The target was a 14-3-3 domain-containing protein from Mesangiospermae.

Target sequence: MASTITENLSREQYVYLAKLAEQAERYEEMVQFMQKLVLGCTPASELTVEERNLLSVAYKNVIGSLRAAWRIISSIEQKEEGRKNEDHVVLVKDYRSKVESELSDVCASILKLMDSNLIPSASSSESKVFYLKMKGDYHRYLAEFKVGDERKTAAEDTMISYKAAQVQ

Starting binder sequence: DDDDDDEDDDDEEMEADLEYLLRLFEEELEEAKARGDNPEEYREILEIMRLIKAILDKLEARRRRARQ

Predicted complex (target, then binder):
Amino acid sequence: MASTITENLSREQYVYLAKLAEQAERYEEMVQFMQKLVLGCTPASELTVEERNLLSVAYKNVIGSLRAAWRIISSIEQKEEGRKNEDHVVLVKDYRSKVESELSDVCASILKLMDSNLIPSASSSESKVFYLKMKGDYHRYLAEFKVGDERKTAAEDTMISYKAAQVQ
Amino acid sequence: DDDDDDEDDDDEEMEADLEYLLRLFEEELEEAKARGDNPEEYREILEIMRLIKAILDKLEARRRRARQ
């Protein structure tokens, strides 16, 4: 594999690389380093507060850029529909769909880590609250662009997660 | 980039996002009413809206306490 330097690293080495990626504003790579850390040590071992915060920052930056892009594209779509520029409406709808696919993939990625690794490893009520609140957030982000039944499901999952955090 | 600032920004972002989501469900409710759906057929939308409003009320109450 071309990435053998960044594979089979220690937990502390992934923390160092995540901090480097953060300083360099390379948030997609920061997510990758933190994913490898999580998969390598959880659920048998719990993340430290520092590691948890690095994971949160990494995903917040990646999803934030995609959400901002989605809002810009959606605004342009409304303008093109008002102008009745049919060729541009087709193009902008297709482009929005591609951004929505990226949004869905990022949300699914962190939700899977939370369900399979992070929440099961959380030992304190504070850690459980952190992850359950975060789970609600990423379901909330899905609800922003999903429609119909998918929106209802995402909104329901948002509320379930936030309620679960509150009762910890 | 401060941890304390992130917490305050998160609450404001969460409130704004939930208000936006509430508007989306309000629009969906109005569409259901225009179609002539009976109230039982859009009960799920009403319940989701109620839950969103409850969270928004808690966020507003938290913000009022922080200002005192």
């Amino acid at each position: 594999m071309a990435s053998t330097i960044t594979e089979n690293l220690s937990r502390e080495q992934y923390v160092y690389l995540a901090k480097l990626a953060e300083q360099a504003e390379r948030y997609e790579e920061m997510v990758q380093f933190m994913q490898k850390l999580v998969l390598g040590c959880t659920p048998a071992s719990e993340l430290t507060v520092e590691e948890r915060n690095l994971l949160s920052v990494a995903y917040k930056n990646v999803i934030g850029s995609l959400r901002a892009a989605w809002r810009i594209i959606s605004s342009i779509e409304q303008k093109e529909e008002g102008r009745k520029n049919e060729d541009h409406v087709v193009l902008v709808k297709d482009y929005r769909s591609k951004v929505e696919s990226e949004l869905s993939d990022v949300c699914a990625s962190i939700l899977k880590l939370m369900d399979s690794n992070l929440i099961p490893s959380a030992s304190s009520s504070e850690s459980k609250v952190f992850y359950l609140k975060m789970k609600g957030d990423y379901h909330r982000y899905l609800a922003e662009f999903k429609v119909g039944d998918e929106r209802k499901t995402a909104a329901e999952d948002t509320m379930i997660s936030y309620k679960a955090a509150q009762v910890q | 980039d401060d941890d304390d600032d992130d917490e305050d920004d998160d609450d404001e972002e969460m409130e704004a996002d939930l208000e936006y989501l509430l508007r989306l469900f309000e629009e969906e409710l109005e569409e259901a009413k225009a179609r002539g759906d009976n109230p039982e057929e859009y009960r799920e939308i009403l319940e989701i809206m109620r839950l969103i409003k409850a969270i928004l009320d808690k966020l507003e109450a938290r913000r009022r306490r922080a200002r005192q």

All structures and effects described here were computed, and none was measured in an experiment.

## Trial 1: position 44

The starting minibinder served as the first reference, the design to beat. The substitution p.Glu44Leu removed a negative charge on its second helix that lay close to target Glu156. The variant came out behind in the prediction and was dropped. Leu44 rested against target Lys152 and Glu156, so the repulsion was gone, but a hydrocarbon side chain was probably a poor partner for this charged patch.

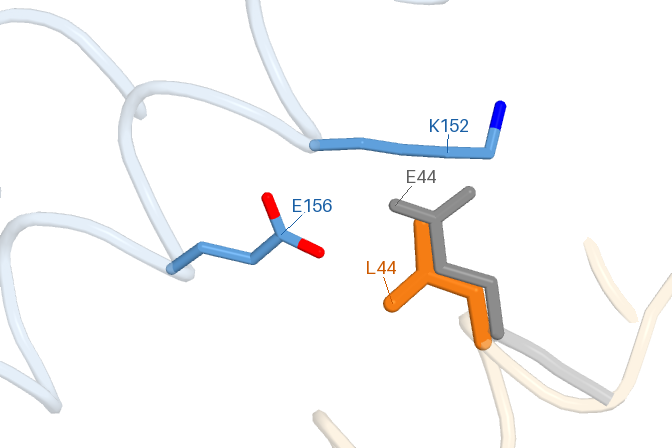
Binder p.Glu44Leu, with the old side chain in gray, the new one in orange and target Lys152 and Glu156 in blue. Only one of the repeated predictions is pictured each time, with dashes for its possible hydrogen bonds; the text goes by what most predictions agree on, which may be fewer bonds.

## Trial 2: positions 14 and 25

On the first helix, p.Met14Phe was combined with p.Phe25Pro. Met14 had touched target Arg140 and Tyr162, and Phe25 had covered target Arg151, Lys152 and Ala155. Predicted binding was greatly reduced, and the reference stayed. The variant could not be placed reliably on the target. Proline may have disrupted the helix, although the two effects could not be separated.

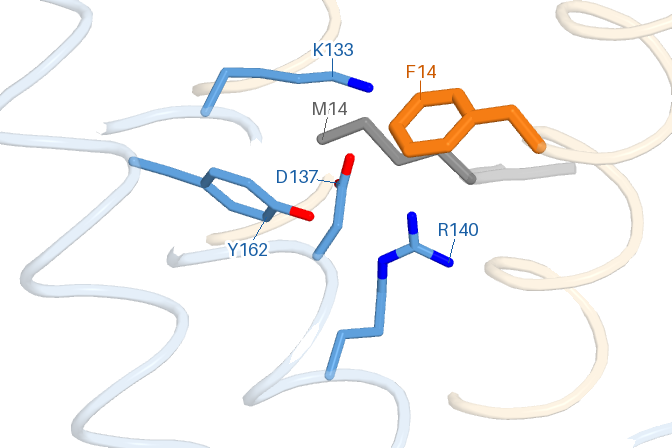
Binder p.Met14Phe with target Lys133, Asp137, Arg140 and Tyr162.

## Trial 3: positions 17 and 25

Here p.Asp17Ser accompanied p.Phe25Asp. Asp17 had formed salt bridges with target Arg67, Arg71 and Arg140, while Phe25 had lain over target Arg151, Lys152 and Ala155. The pair was predicted to impair binding severely and was discarded. The binder moved, with Ser17 hydrogen-bonding to target Ser75 and Asp25 pairing with target Arg71. Losing the aromatic ring may have released it from its original site.

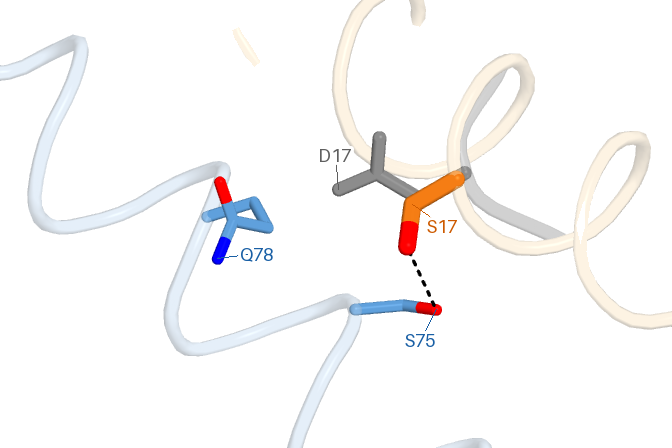
Binder p.Asp17Ser with target Ser75 and Gln78, the old binder superimposed on the new pose.

## Trial 4: positions 14 and 20

The substitutions p.Met14Tyr and p.Tyr20Arg replaced the methionine beside target Arg140 and Tyr162 and the ring resting on target Glu144. This design was predicted to bind much worse and was set aside. Tyr14 kept the methionine's partners, but Arg20 ended up near target Arg67 and Arg71. Repulsion among these positive charges plausibly contributed, as might the extra bulk at position 14.

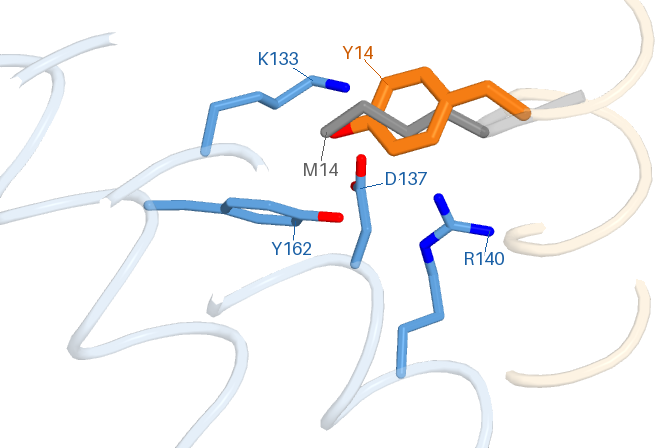
Binder p.Met14Tyr with target Lys133, Asp137, Arg140 and Tyr162.

## Trial 5: positions 13 and 18

Next came p.Glu13Gln and p.Leu18His. Glu13 had made a salt bridge with target Arg67, and Leu18 had leaned on target Arg140. The variant fell far behind in the prediction, so neither was kept. No dependable bound arrangement emerged, leaving it unclear whether the lost charge or the more polar residue at position 18 mattered more.

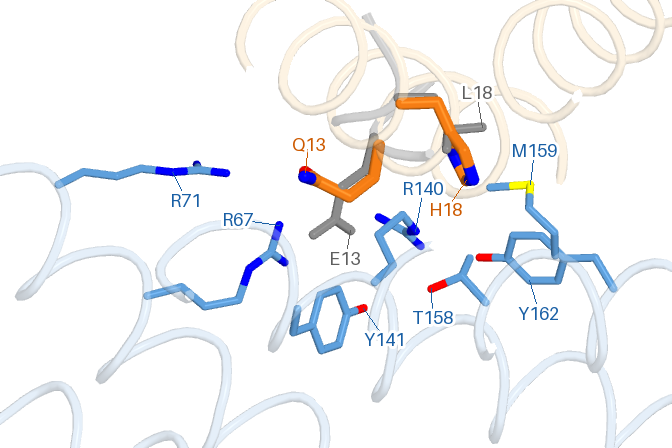
Binder p.Glu13Gln and p.Leu18His, overlaid on the earlier pose, with target residues including Arg67, Arg140 and Tyr162.

## Trial 6: position 24

With p.Leu24Val, a side chain touching target Arg151 became shorter. Predicted binding was essentially unchanged, and the reference retained leucine. Val24 still reached Arg151, and binder Glu44 picked up a contact with target Lys152. Either aliphatic residue seemed adequate here.

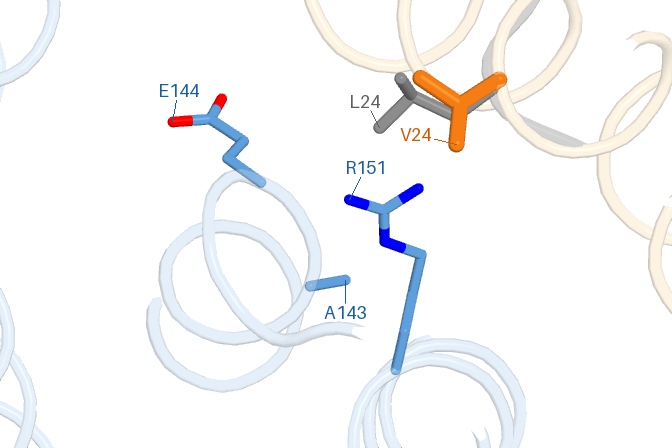
Binder p.Leu24Val with target Ala143, Glu144 and Arg151.

## Trial 7: position 17

The substitution p.Asp17Gly removed a side chain that bridged to target Arg67, Arg71 and Arg140 but also sat near the acidic target Glu144. It was predicted to improve binding, and this design became the reference.

Gly17 only grazed Arg140. Binder Met14, Leu18 and Leu21 gained contacts with target Lys133, Tyr162 and Ala155, respectively, while Met14 left Arg140 and binder Asp10 lost its salt bridge to Lys133. Removing the aspartate probably relieved crowding or repulsion and let the hydrophobic face settle. Salt bridges can be worth less than they appear, because charged groups must shed water to form them.

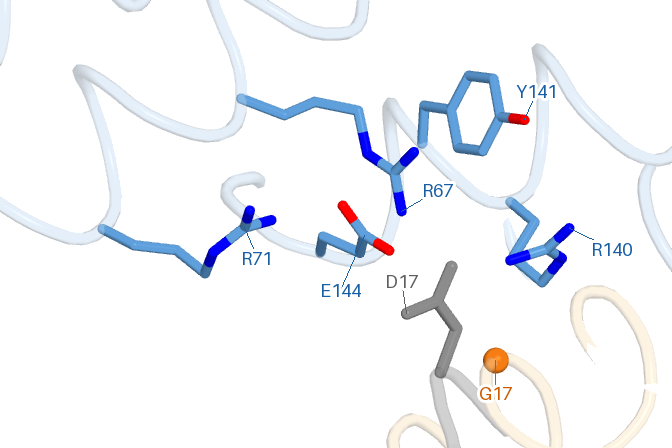
Binder p.Asp17Gly with target Arg67, Arg71, Arg140, Tyr141 and Glu144.

## Trial 8: positions 51 and 52

Two neighbours that both touched target Met159 were trimmed by p.Leu51Val and p.Ile52Val. The prediction put the variant about level with the reference, which stayed in place. Both valines still met Met159, though binder Leu21 lost touch with target Ala143. This hydrophobic patch apparently tolerated somewhat smaller side chains.

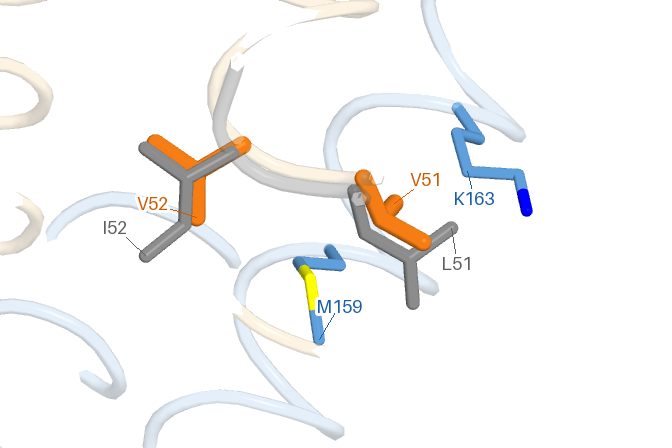
Binder p.Leu51Val and p.Ile52Val with target Met159 and Lys163.

## Trial 9: position 28

In p.Glu28Val, valine replaced a glutamate paired with target Arg151. Predicted binding was reduced, so Glu28 remained. Val28 merely brushed target Lys152, and contacts along the helix rearranged, with binder Phe25 losing its hold on Arg151. The salt bridge may have helped both directly and by holding that arginine against the ring.

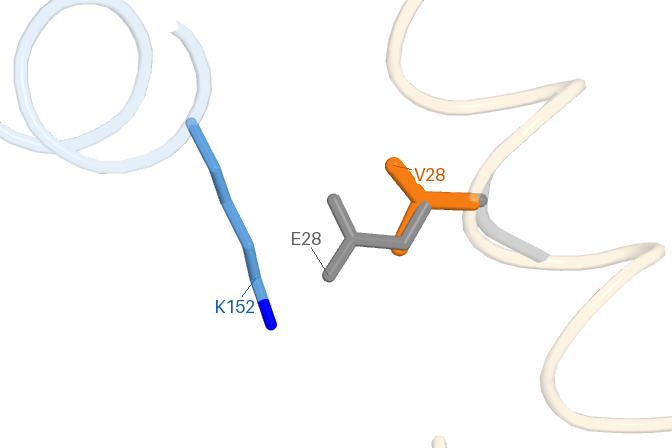
Binder p.Glu28Val with target Lys152, the old binder superimposed on the new pose.

## Trial 10: positions 10 and 14

This trial joined p.Asp10Glu to p.Met14Leu. Asp10 had been in marginal contact with target Lys60 and Lys133, while Met14 lay against target Lys133 and Tyr162. The design was predicted to bind worse and was not retained. Glu10 found no lasting partner, Leu14 touched target Arg140 and Tyr162, and binder Leu21 lost target Ala155. Branched leucine may have fitted less well than flexible methionine, but its effect was not isolated.

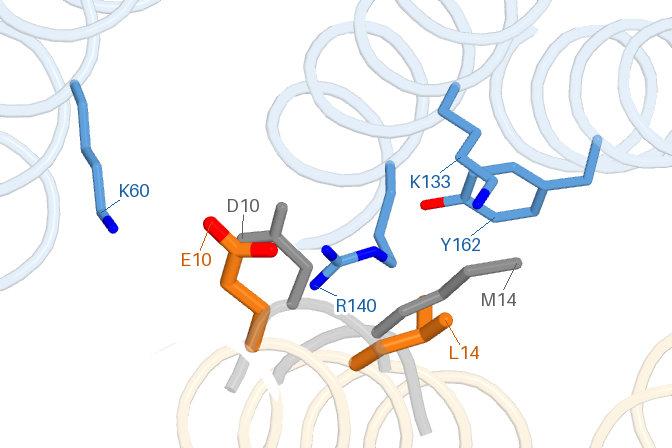
Binder p.Met14Leu and p.Asp10Glu with target Lys60, Lys133, Arg140 and Tyr162.

## Trial 11: positions 55 and 58

On the second helix, p.Ile55His and p.Lys58Val altered a contact with target Met159 and a faint one with target Gln166, respectively. The pair came out ahead in the prediction, and both entered the reference alongside Gly17.

His55 touched target Tyr162 as well as Met159, Val58 sat against Gln166, and binder Ile45 gained a contact with target Lys152. A ring beside the tyrosine and a compact side chain in place of a mobile lysine could each have improved the fit, so neither could take sole credit.

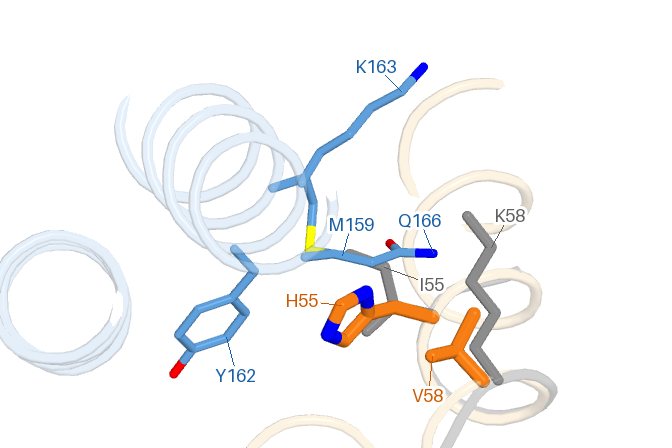
Binder p.Ile55His and p.Lys58Val with target Met159, Tyr162, Lys163 and Gln166.

## Trial 12: position 18

The substitution p.Leu18Tyr enlarged a residue then nestled against target Met159 and Tyr162. Predicted binding was sharply reduced, and leucine stayed. Tyr18 reached the same partners, but the binder shifted: its Glu13 traded target Arg140 for Lys133, and its Leu21 left target Ala143. The ring was probably too large for the available space.

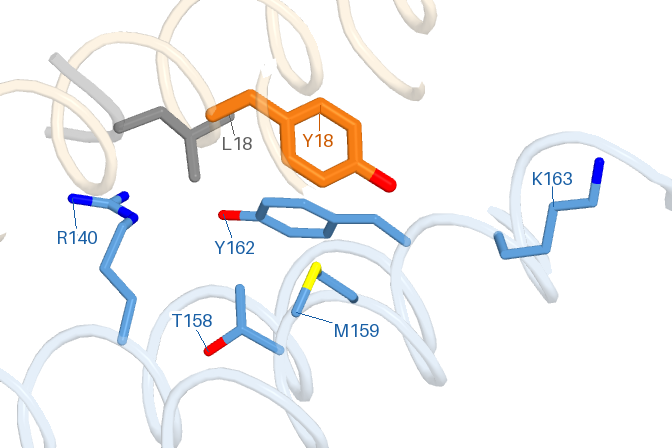
Binder p.Leu18Tyr with target residues including Arg140, Met159 and Tyr162.

## Trial 13: positions 44 and 48

Here p.Glu44Trp was paired with p.Ile48Gln. In the reference, Glu44 bridged to target Lys152 while lying near target Asp149, and Ile48 rested on target Lys152 and Glu156. The combination was predicted to impair binding greatly and was dropped. Trp44 covered Lys152 and Glu156 and hydrogen-bonded to the latter, whereas Gln48 scarcely reached target Glu156 and Met159. Tryptophan's contacts may not have made up for losing the salt bridge and isoleucine's nonpolar fit.

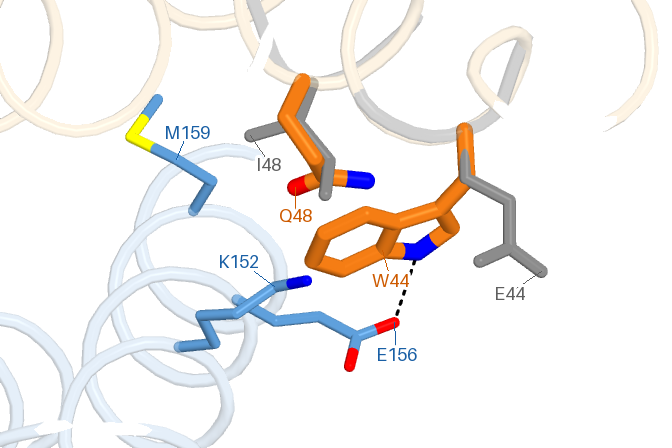
Binder p.Glu44Trp and p.Ile48Gln with target Lys152, Glu156 and Met159, the old binder superimposed on the new pose.

## Trial 14: position 25

This time p.Phe25Asp was made alone, removing the ring that spanned target Arg151, Lys152 and Ala155. It came out far behind in the prediction and was discarded. Despite the basic residues nearby, Asp25 held no stable contact, and binder Leu21 and Ile48 also lost contacts. The site seemed to favor a nonpolar surface against the alanine and the carbon stems of the arginine and lysine.

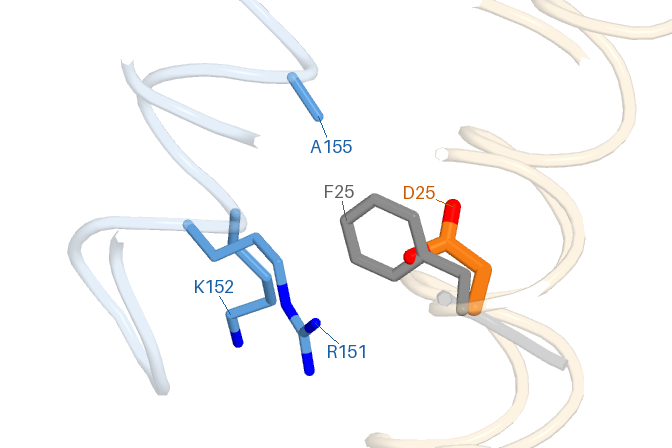
Binder p.Phe25Asp with target Arg151, Lys152 and Ala155.

## Trial 15: positions 21 and 52

The substitutions p.Leu21His and p.Ile52Met changed a leucine touching target Ala143 and Ala155 and an isoleucine touching target Met159. The variant was predicted to bind far worse, leaving the reference as it was. The binder changed position, with His21 against target Arg140, Ala143 and Glu144 and Met52 still on Met159. A polar ring between two alanines was the likelier cause, though this trial could not establish that.

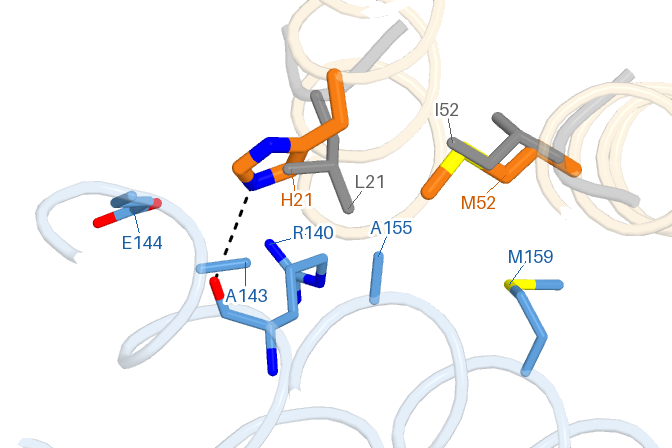
Binder p.Leu21His and p.Ile52Met with target residues including Ala143, Ala155 and Met159.

## Trial 16: position 17

With p.Gly17Trp, the largest side chain went where glycine had only skimmed target Arg140. Predicted binding was drastically reduced, so glycine was kept. The modelled placement was too uncertain to interpret, but a lack of room would agree with the earlier gain from removing aspartate.

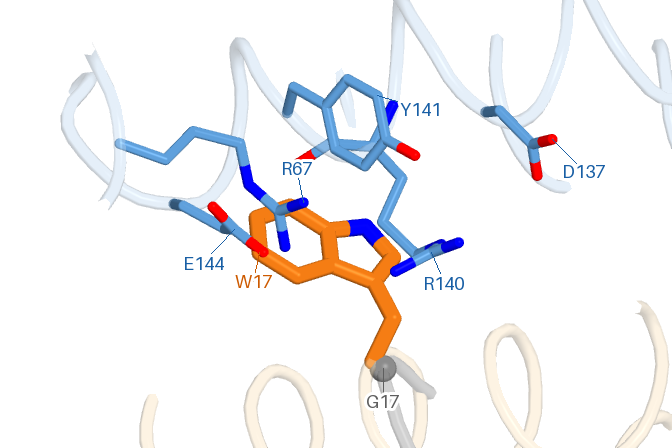
Binder p.Gly17Trp, overlaid on the earlier pose, with target residues including Arg67, Arg140 and Tyr141.

## Trial 17: positions 42 and 44

This variant carried p.Tyr42Val and p.Glu44Arg. Tyr42 had no persistent target contact, while Glu44 paired with target Lys152 close to the like-charged target Asp149. Predicted binding was improved, and both substitutions passed into the reference.

Arg44 formed salt bridges with target Asp149 and Glu156, hydrogen-bonded to target Thr153 and lay along Lys152 and Glu156. Binder Glu28 also gained a salt bridge to Lys152. Val42 remained without a partner, so arginine's match to the acidic residues was the more plausible explanation, although an indirect effect of valine could not be excluded.

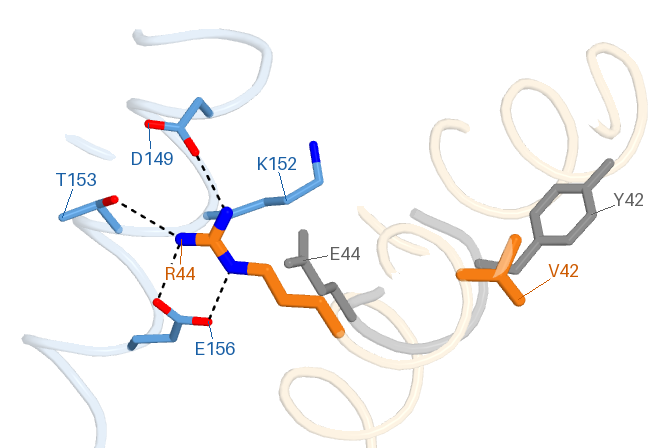
Binder p.Glu44Arg and p.Tyr42Val with target Asp149, Lys152, Thr153 and Glu156.

## Trial 18: positions 25 and 44

Together, p.Phe25Met and p.Arg44Ile replaced the ring on target Arg151, Lys152 and Ala155 and the arginine linking target Asp149, Thr153 and Glu156. The design landed far behind in the prediction and was not adopted. No trustworthy complex was obtained, so contacts could not show which loss weighed more.

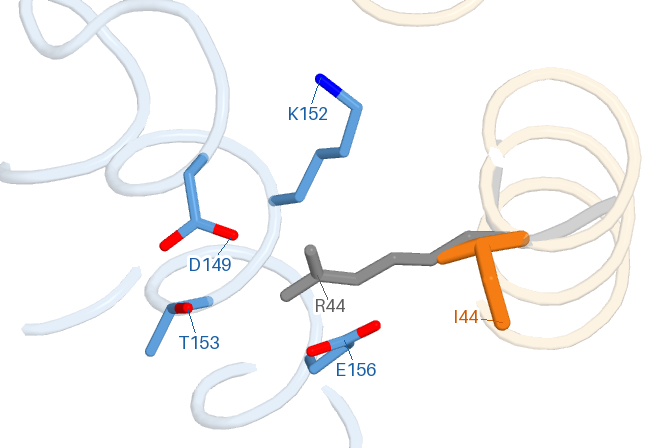
Binder p.Arg44Ile, overlaid on the earlier pose, with target Asp149, Lys152, Thr153 and Glu156.

## What the predictions favored

The best design came from trial 17 and carried p.Asp17Gly, p.Tyr42Val, p.Glu44Arg, p.Ile55His and p.Lys58Val. It was predicted to bind far better than the starting binder, with a confidently modelled interface.

Final binder sequence: DDDDDDEDDDDEEMEAGLEYLLRLFEEELEEAKARGDNPEEVRRILEIMRLIKAHLDVLEARRRRARQ

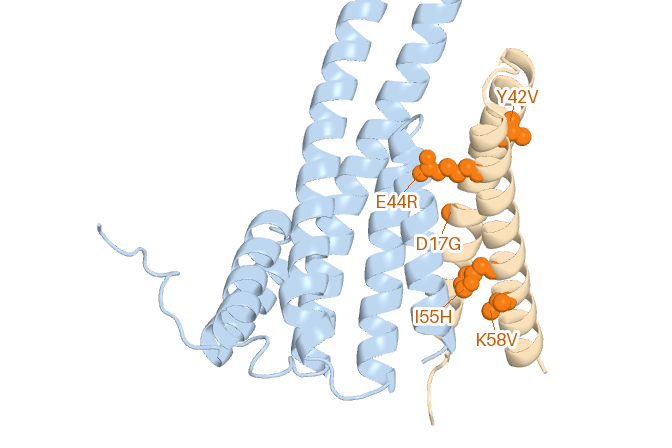
The final complex, with the target in pale blue, the binder in pale orange and side chains that differ from the start as orange spheres.

On the binder's first helix, the predictions favored a nonpolar stripe: Met14 and Leu18 against target Tyr162, Leu21 against target Ala143, and Phe25 across target Arg151, Lys152 and Ala155. Glycine was preferred at position 17, facing target Arg140, and glutamate at position 28, beside Arg151 and Lys152. Binder Glu13 added salt bridges to target Arg67 and Arg140.

On the second helix, they favored nonpolar Ile48 against target Lys152 and Glu156, with aliphatic residues at positions 51 and 52 on target Met159. Arg44 between target Asp149 and Glu156, His55 at target Tyr162 and Val58 at target Gln166 were also favored, each as part of a pair of substitutions.

Valine was tolerated at binder positions 24, 51 and 52. The predictions argued against bulky rings at 17 or 18, aspartate at 25, and purely aliphatic residues at 28 or 44. Less directly, paired substitutions warned against proline in the first helix, arginine at 20, and polar residues at 21 or 48.